Fitting an antibody to a lysine-rich archaeal protein

How do you grip a surface where lysines and arginines sit beside greasy leucines and isoleucines? Charged groups need water or a polar partner, while hydrocarbon prefers to be buried. That is the problem posed by a patch of helix and strand on our target, the cytotoxic translational repressor of a toxin-antitoxin stability system from Methanosarcinales.

Target sequence: MSYDVLIERNAIREIKKFPKHDIQRIKETLKKLPDFPTGLDVKKLAGTRNIYRVRAGDYRILVELEINTLKVFSVIHRKQAYK

Starting antibody Fv: VH: EVQLVESGGGLIQPGGSLRLSCVVSGFTSDDDDMSWIRQAPGKGLEWVSVIILGTIKYYADSVKGRFTISRDSSQNTLYLQMNSLRAEDTAVYYCARDDDRFDAWGQGTLVTVSS VL: DIQMTQSPSPLSASVGDRVTITCQASQDISNMLNWYQQKPGKAPKLLIHDADSLQAGVPSRFSGSGSGTDFTFTISSLQPEDIATYYCQQPSLSRATFGGGTKVEIK

Co-folded model of the target and the binder:
Amino acid sequence: MSYDVLIERNAIREIKKFPKHDIQRIKETLKKLPDFPTGLDVKKLAGTRNIYRVRAGDYRILVELEINTLKVFSVIHRKQAYK
Amino acid sequence: EVQLVESGGGLIQPGGSLRLSCVVSGFTSDDDDMSWIRQAPGKGLEWVSVIILGTIKYYADSVKGRFTISRDSSQNTLYLQMNSLRAEDTAVYYCARDDDRFDAWGQGTLVTVSS
Amino acid sequence: DIQMTQSPSPLSASVGDRVTITCQASQDISNMLNWYQQKPGKAPKLLIHDADSLQAGVPSRFSGSGSGTDFTFTISSLQPEDIATYYCQQPSLSRATFGGGTKVEIK
Repeated sequence: MSYDVLIERNAIREIKKFPKHDIQRIKETLKKLPDFPTGLDVKKLAGTRNIYRVRAGDYRILVELEINTLKVFSVIHRKQAYK
Repeated sequence: EVQLVESGGGLIQPGGSLRLSCVVSGFTSDDDDMSWIRQAPGKGLEWVSVIILGTIKYYADSVKGRFTISRDSSQNTLYLQMNSLRAEDTAVYYCARDDDRFDAWGQGTLVTVSS
Repeated sequence: DIQMTQSPSPLSASVGDRVTITCQASQDISNMLNWYQQKPGKAPKLLIHDADSLQAGVPSRFSGSGSGTDFTFTISSLQPEDIATYYCQQPSLSRATFGGGTKVEIK
């Protein structure tokens, strides 16, 4: 089963601020999202019913899982994820 | 200076195919998102498609499955491949830079789909 | 999809009038709304982004306001060169949508 992947404008703005080699790594992970969770390093976020994080190197891609849609709403550095 | 120049419009029969081009200069094509917007004669603006981060693509429901947006970064050119054309696809097609707003537009290229 | 409802359409006014165009979004879009001017035979031109921020070179008689679902575009004193069609637009990346347009004419 393949998901429709939506990326929110705010997430794109966050990605564009990162160094270019990190952007490329994030892009590679984004290309795999239609097959979520297959081949991805995924954790469900505690206290949520449908929020997951997907690892892309030093970055965390935050997604909301809906019936046919995986919505990327944020991409953050792992340092921010531990605060 | 940012410039966008569309080409490839013309008259085509229903069911036909056409490829639009948009040659971009004055900004780095790898970092900018690009959209196609169309306007039927005497009608309003309709967003058609976007390519983001050079690889991720979205389409309006009216064209999904028939149109394909693509990009050749070596030639700094955006494409719109239009298949299975219908009379309702008749419009001026614009390419635009997409950075939370359409702040740079081409002049448009007319596509007429008619028997 | 987010639907954008624009009114009035069309609009007739006299030179010097204050002109107001409204745009209503079907859901909360914060301040993420743009306004464009289009003259016949020309590409649209961005006037206002993020509801109230004027693009460089845009005359100060143009302004915008609003947030959430209700937005307003104003020409404080209509000039002959302002005859055009005006569009609002929400910039959602996967589903950008435009209002239906408001054609502004001189009486």

Numbering runs sequentially along each chain. Each mutant is compared with the parent, the best design so far. All structures and binding effects here are computed, not measured, and may be mistaken.

It seems that heavy L53R, in the CDR-H2 loop, is unfavorable to predicted binding. Arginine adds positive charge against an already basic target, but neither parent nor mutant docks convincingly, so repulsion is only a guess.

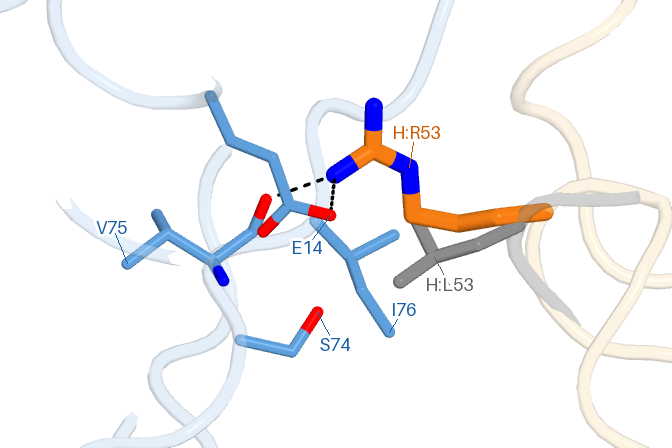
Heavy L53R, with the old binder overlaid on the new pose: old side chain gray, new one orange, and target E14, S74, V75 and I76 blue. These views use one predicted model apiece and draw its polar contacts as dashes; the text counts only contacts that most of the models share.

Predicted binding after heavy D31R in CDR-H1 and light S94N in CDR-L3 is weaker. This mutant is also more positive, though neither mutation can be singled out.

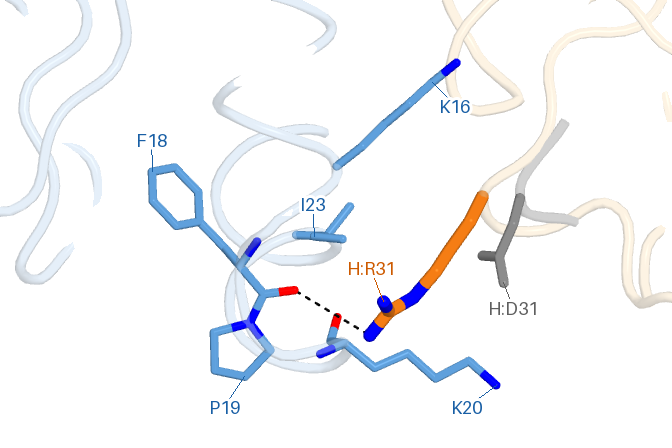
Heavy D31R with target K16, F18, P19, K20 and I23.

With heavy I56V in CDR-H2, modelled binding weakens. Valine is one carbon smaller, but without a reliable structure we cannot tell what that carbon touches.

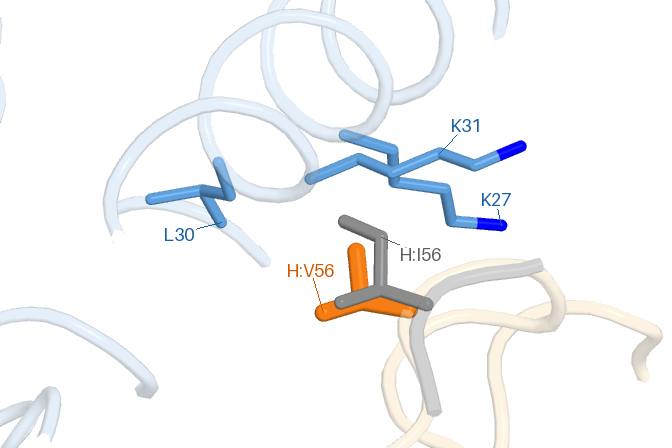
Heavy I56V, overlaid on the new pose, with target K27, L30 and K31.

Heavy D33F, in CDR-H1, appears unfavorable to computed binding. Trading an acid for an aromatic ring may sacrifice attraction to the target, although the antibody's placement remains uncertain.

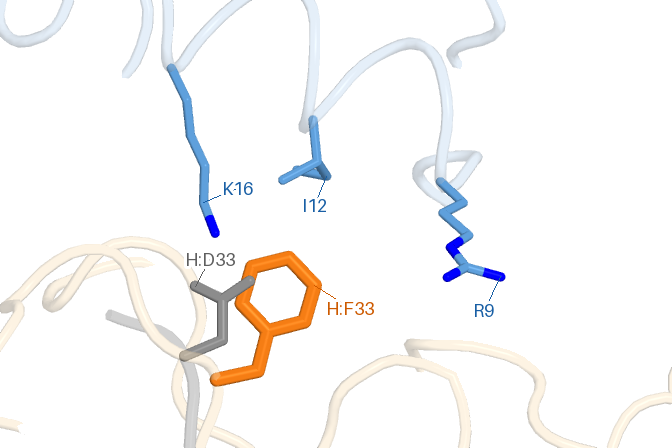
Heavy D33F with target R9, I12 and K16.

Binding after heavy L53W and Y58W is predicted to be weaker. Two bulky rings in CDR-H2 still yield no trustworthy complex, and the starting design remains the parent.

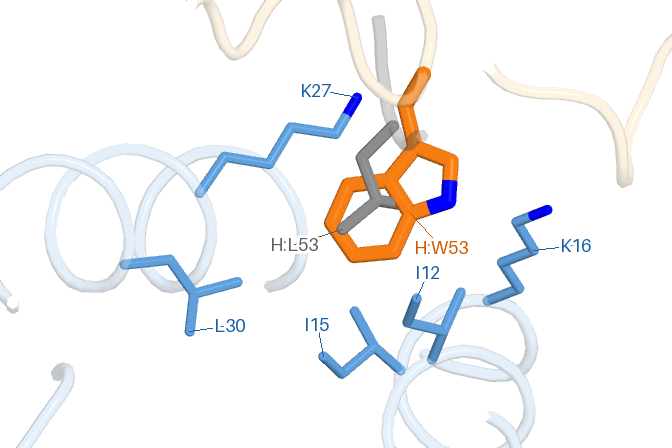
Heavy L53W with target I12, I15, K16, K27 and L30.

With light S94V in CDR-L3, predicted binding improves, and this mutant becomes the parent. The antibody now settles into a credible position. The valine's backbone hydrogen-bonds to the backbone of target I7, a strand residue, while its side chain rests against target I7 and R9. Valine favors extended backbones and is greasier than serine, so it plausibly helps the loop lie along that strand.

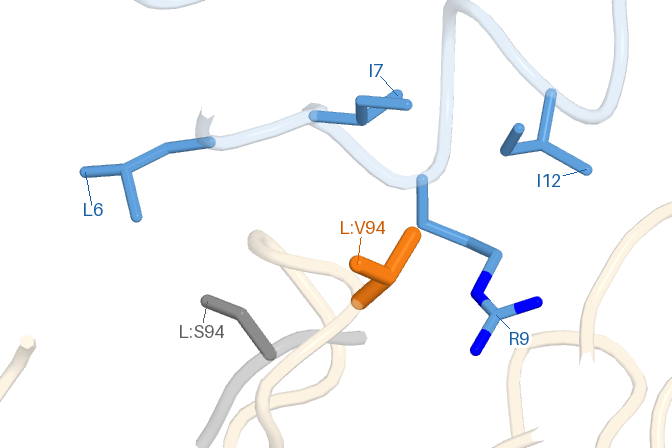
Light S94V with target L6, I7, R9 and I12.

Placed in this parent, heavy L53E and light P91L seem unfavorable to predicted binding. Heavy L53 nestles against target I12, I15, K16 and K27. Glutamate keeps only K16 of these, and a new salt bridge to target K20 apparently cannot compensate. Other salt bridges rearrange, and heavy D61 ends up near the like-charged target D4. Light position 91, in CDR-L3, only grazes the target either way, but could share the blame.

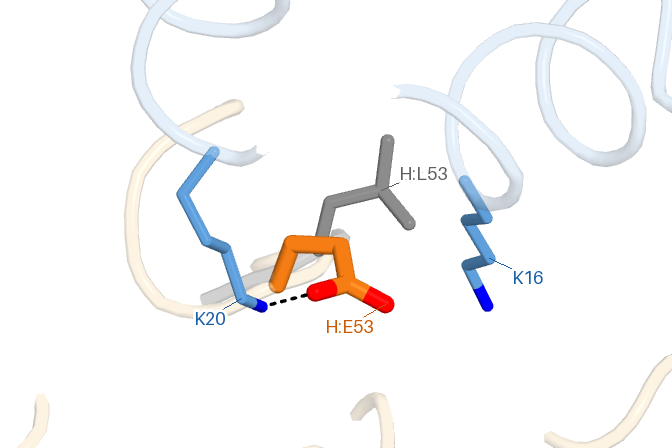
Heavy L53E, overlaid on the new pose, with target K16 and K20.

Computed binding after light L93M in CDR-L3 is about the same. Methionine keeps leucine's contact with target E8 and also reaches K71, to no evident benefit, so leucine stays.

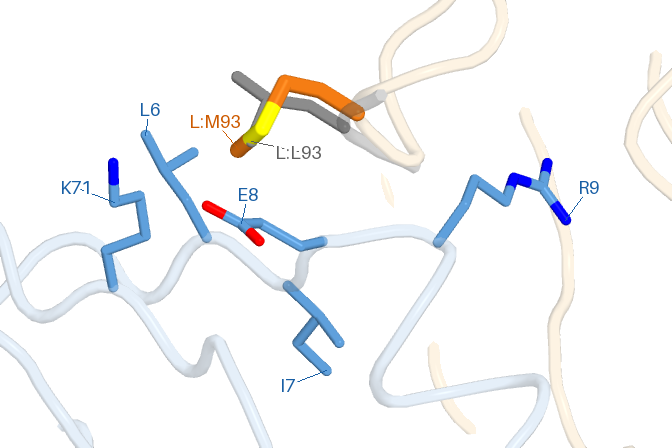
Light L93M with target L6, I7, E8, R9 and K71.

With heavy Y58F and light V94T, binding is expected to weaken. In the parent, heavy Y58 lies against target V5 and I7 and hydrogen-bonds to the V5 backbone. Phenylalanine lacks the hydroxyl for that bond, while threonine puts a polar group where valine meets target I7 and R9. Either could matter, and the mutant can no longer be placed reliably.

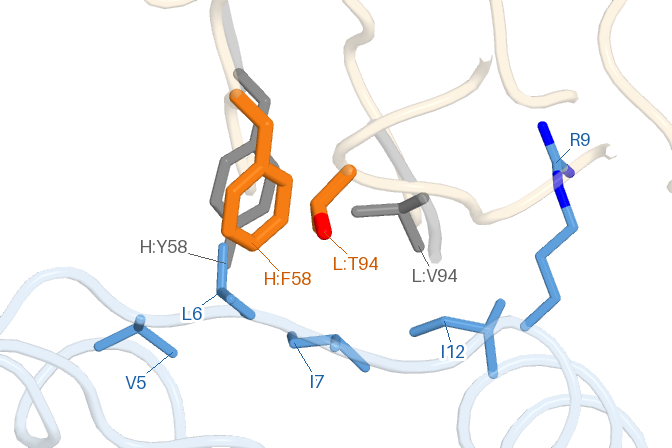
Heavy Y58F and light V94T with target V5, L6, I7, R9 and I12.

It seems that heavy D98L and D100Y, in CDR-H3, are highly unfavorable to modelled binding. The parent's D98 forms a salt bridge with target R9, and its D100 leans on the same arginine. Removing both acids probably costs an electrostatic anchor, and the docking becomes uncertain.

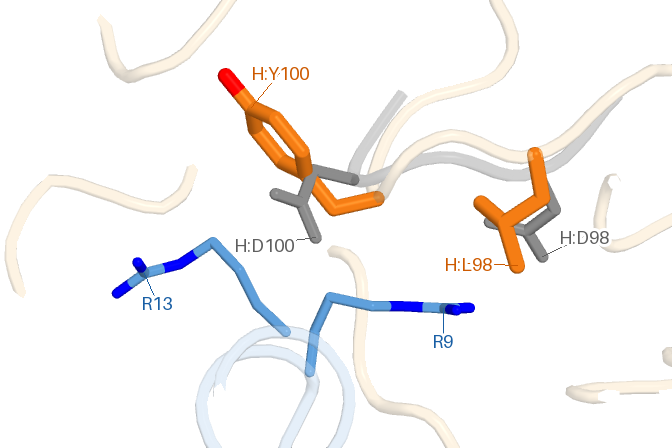
Heavy D98L and D100Y, laid onto the parent's pose, with target R9 and R13.

Predicted binding after heavy L53F alone is much weaker. Leucine's fit against target I12, I15, K16 and K27 gives way to an ill-defined complex. Phenylalanine is hydrophobic too, so the difficulty may be accommodating its shape in this particular parent.

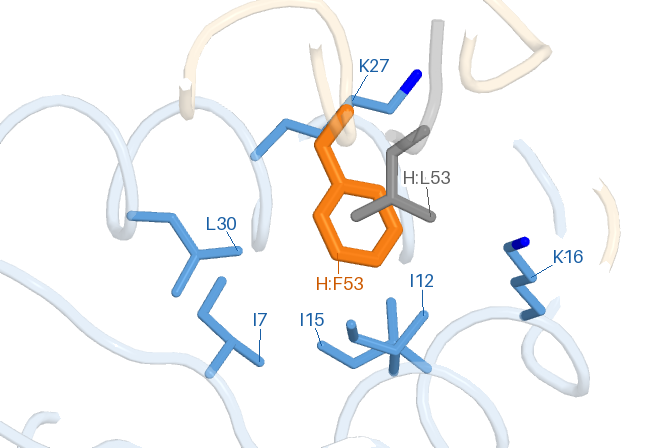
Heavy L53F with target I7, I12, I15, K16, K27 and L30.

With heavy T55S in CDR-H2, computed binding improves, and serine is carried forward. Threonine simply rests on target K27, whereas serine hydrogen-bonds to it, and neighboring heavy I56 gains contact with the same lysine. Dropping a methyl group may let the loop sit closer.

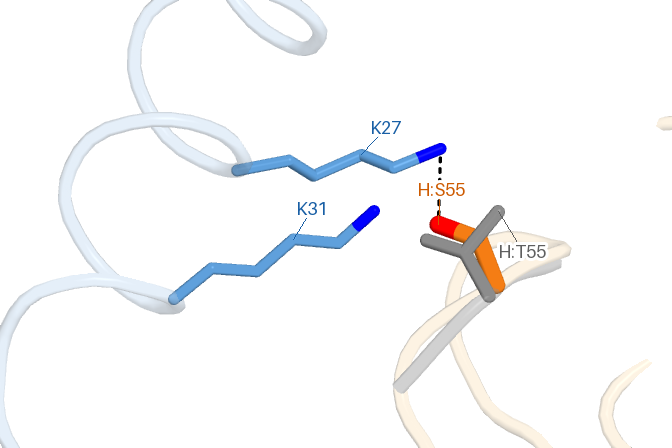
Heavy T55S with target K27 and K31.

Heavy L53F and Y58F, placed in the new parent, appear roughly inconsequential for predicted binding and are not kept. This time heavy F53 preserves leucine's contacts, including a hydrogen bond from its backbone to target K27. Heavy F58 loses target V5 but still touches I7. Elsewhere, a salt bridge from heavy D33 to target R9 disappears, and one from heavy K64 to target D4 forms. Phenylalanine's cost at heavy 53 thus seems to depend on its neighbors, with heavy S55, F58 or both possibly making room.

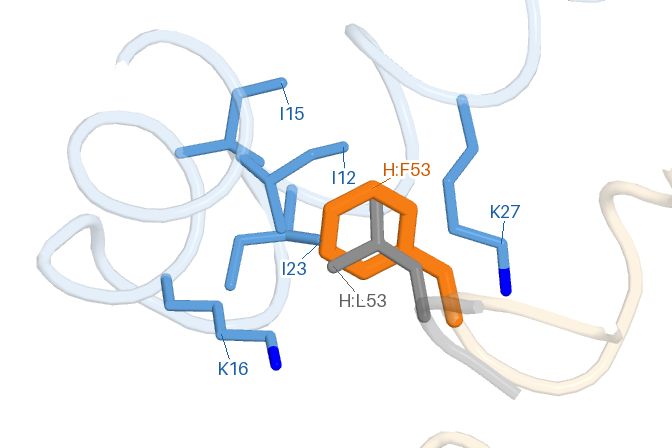
Heavy L53F with target I12, I15, K16, I23 and K27.

Binding after light S92F and L93Y is predicted to be much stronger, and both join the parent. Light F92 retains serine's backbone-to-backbone hydrogen bond with target R9 and adds contact with E8. Light Y93 spreads over target L6, I7 and E8, where leucine meets only E8. Broader coverage by CDR-L3 likely outweighs the loss of heavy Y58's hydrogen bond to target V5, though the credit belongs to the pair.

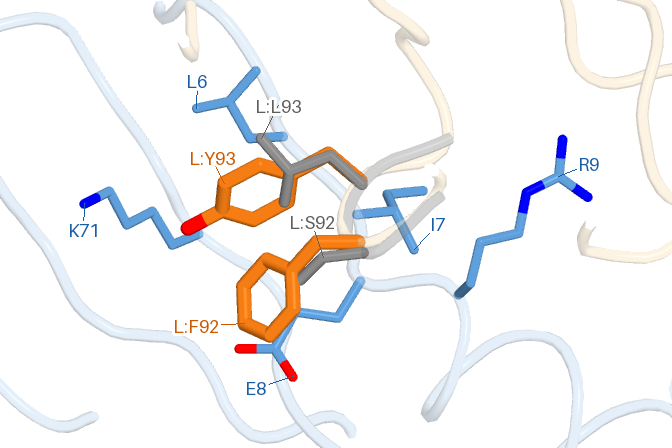
Light S92F and L93Y with target L6, I7, E8, R9 and K71.

With heavy L53Y and S55Q, modelled binding weakens sharply. Tyrosine leaves leucine's patch around target I12 and I15 for K20 and I23. In this parent, heavy S55 hydrogen-bonds to target K27 and K31, while glutamine offers only a backbone bond to K27. Heavy I56 also loses target K31, suggesting that the larger side chains displace CDR-H2.

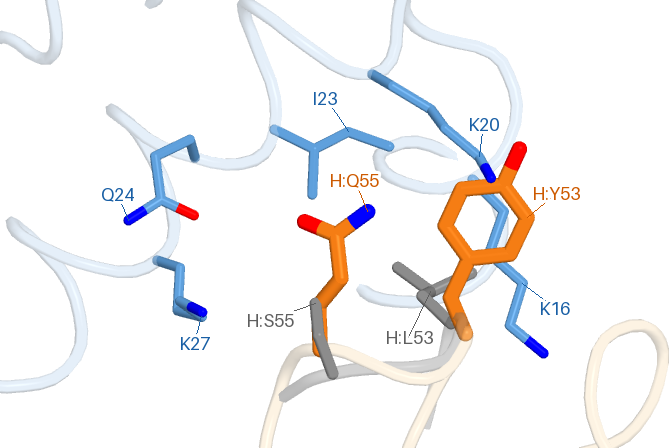
Heavy L53Y and S55Q, overlaid on the new pose, with target K16, K20, I23, Q24 and K27.

Heavy L53D and light Y93W together look highly unfavorable to computed binding. Tryptophan keeps tyrosine's contacts and adds target K71, but aspartate gives up leucine's packing and merely brushes target K16 and I23. Heavy S55 now holds target K27 through its backbone instead. Aspartate is the likelier culprit, echoing the glutamate mutant, although neither acid is tested alone.

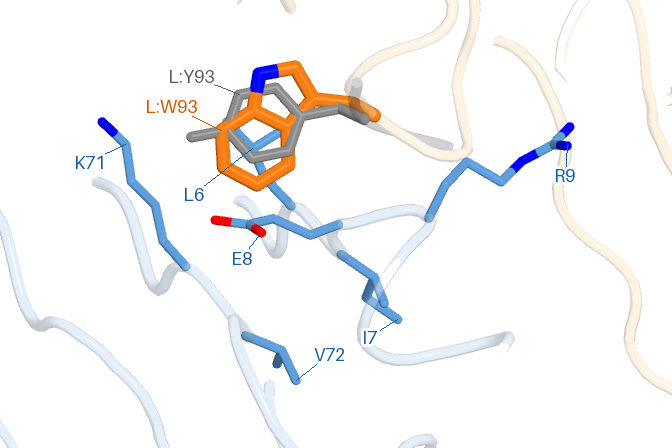
Light Y93W with target L6, I7, E8, R9, K71 and V72.

Predicted binding after heavy D99G in CDR-H3 and light P91A in CDR-L3 is stronger, and both are kept. Heavy D99 has no consistent partner on the target, and glycine only skims target R9, as do both proline and alanine at light 91. The contacts do not explain the gain; altered loop flexibility is one possibility.

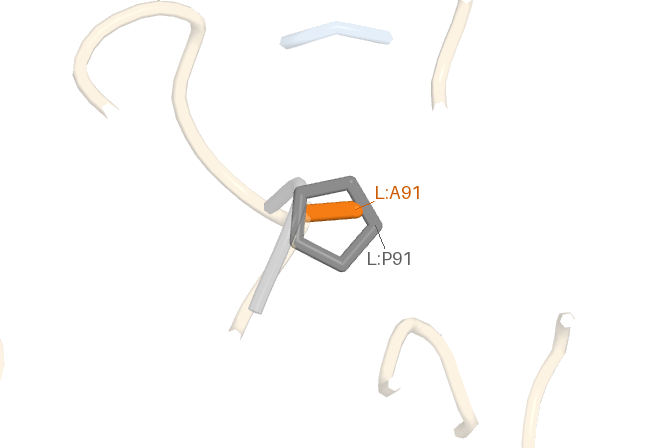
Light P91A, with no target residue near enough to draw.

That mutant is the best design overall, with a confidently modelled interface and far better predicted binding than the start. It carries heavy T55S and D99G, plus light P91A, S92F, L93Y and S94V.

Final design: VH: EVQLVESGGGLIQPGGSLRLSCVVSGFTSDDDDMSWIRQAPGKGLEWVSVIILGSIKYYADSVKGRFTISRDSSQNTLYLQMNSLRAEDTAVYYCARDGDRFDAWGQGTLVTVSS VL: DIQMTQSPSPLSASVGDRVTITCQASQDISNMLNWYQQKPGKAPKLLIHDADSLQAGVPSRFSGSGSGTDFTFTISSLQPEDIATYYCQQAFYVRATFGGGTKVEIK

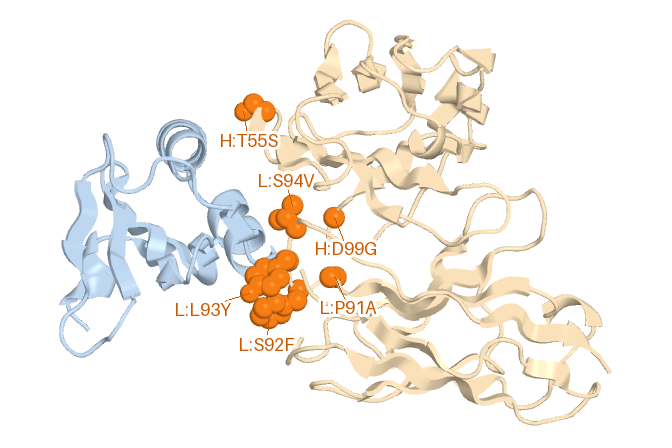
The final complex, with the target pale blue, the antibody pale orange and side chains that differ from the start as orange spheres.

So what does this target want? Along its strand and the adjoining residues, L6 through R9, the predictions favor backbone hydrogen bonds backed by hydrophobic cover: valine at light 94 and the aromatic pair F92 and Y93. Light R95 adds a salt bridge to target D4, and heavy Y58 covers target I7.

On the helices, the predictions favor acids that meet specific positive charges. Heavy D33 pairs with target R9 and K16, heavy D98 with R9, and heavy D100 with R13. The patch around target I12 and I15 calls for hydrocarbon, with leucine the most dependable choice at heavy 53 and heavy I52 alongside. Nearby, a small serine at heavy 55 hydrogen-bonds to target K27, while heavy I56 lies against K27 and K31.

The mutants predicted to fare poorly suggest what to avoid: stripping out the paired acids, putting either charge at heavy 53, or crowding CDR-H2, where extra bulk is tolerated in only one combination. Basic as this target is, negative charge appears useful where it finds a partner without giving up hydrophobic packing.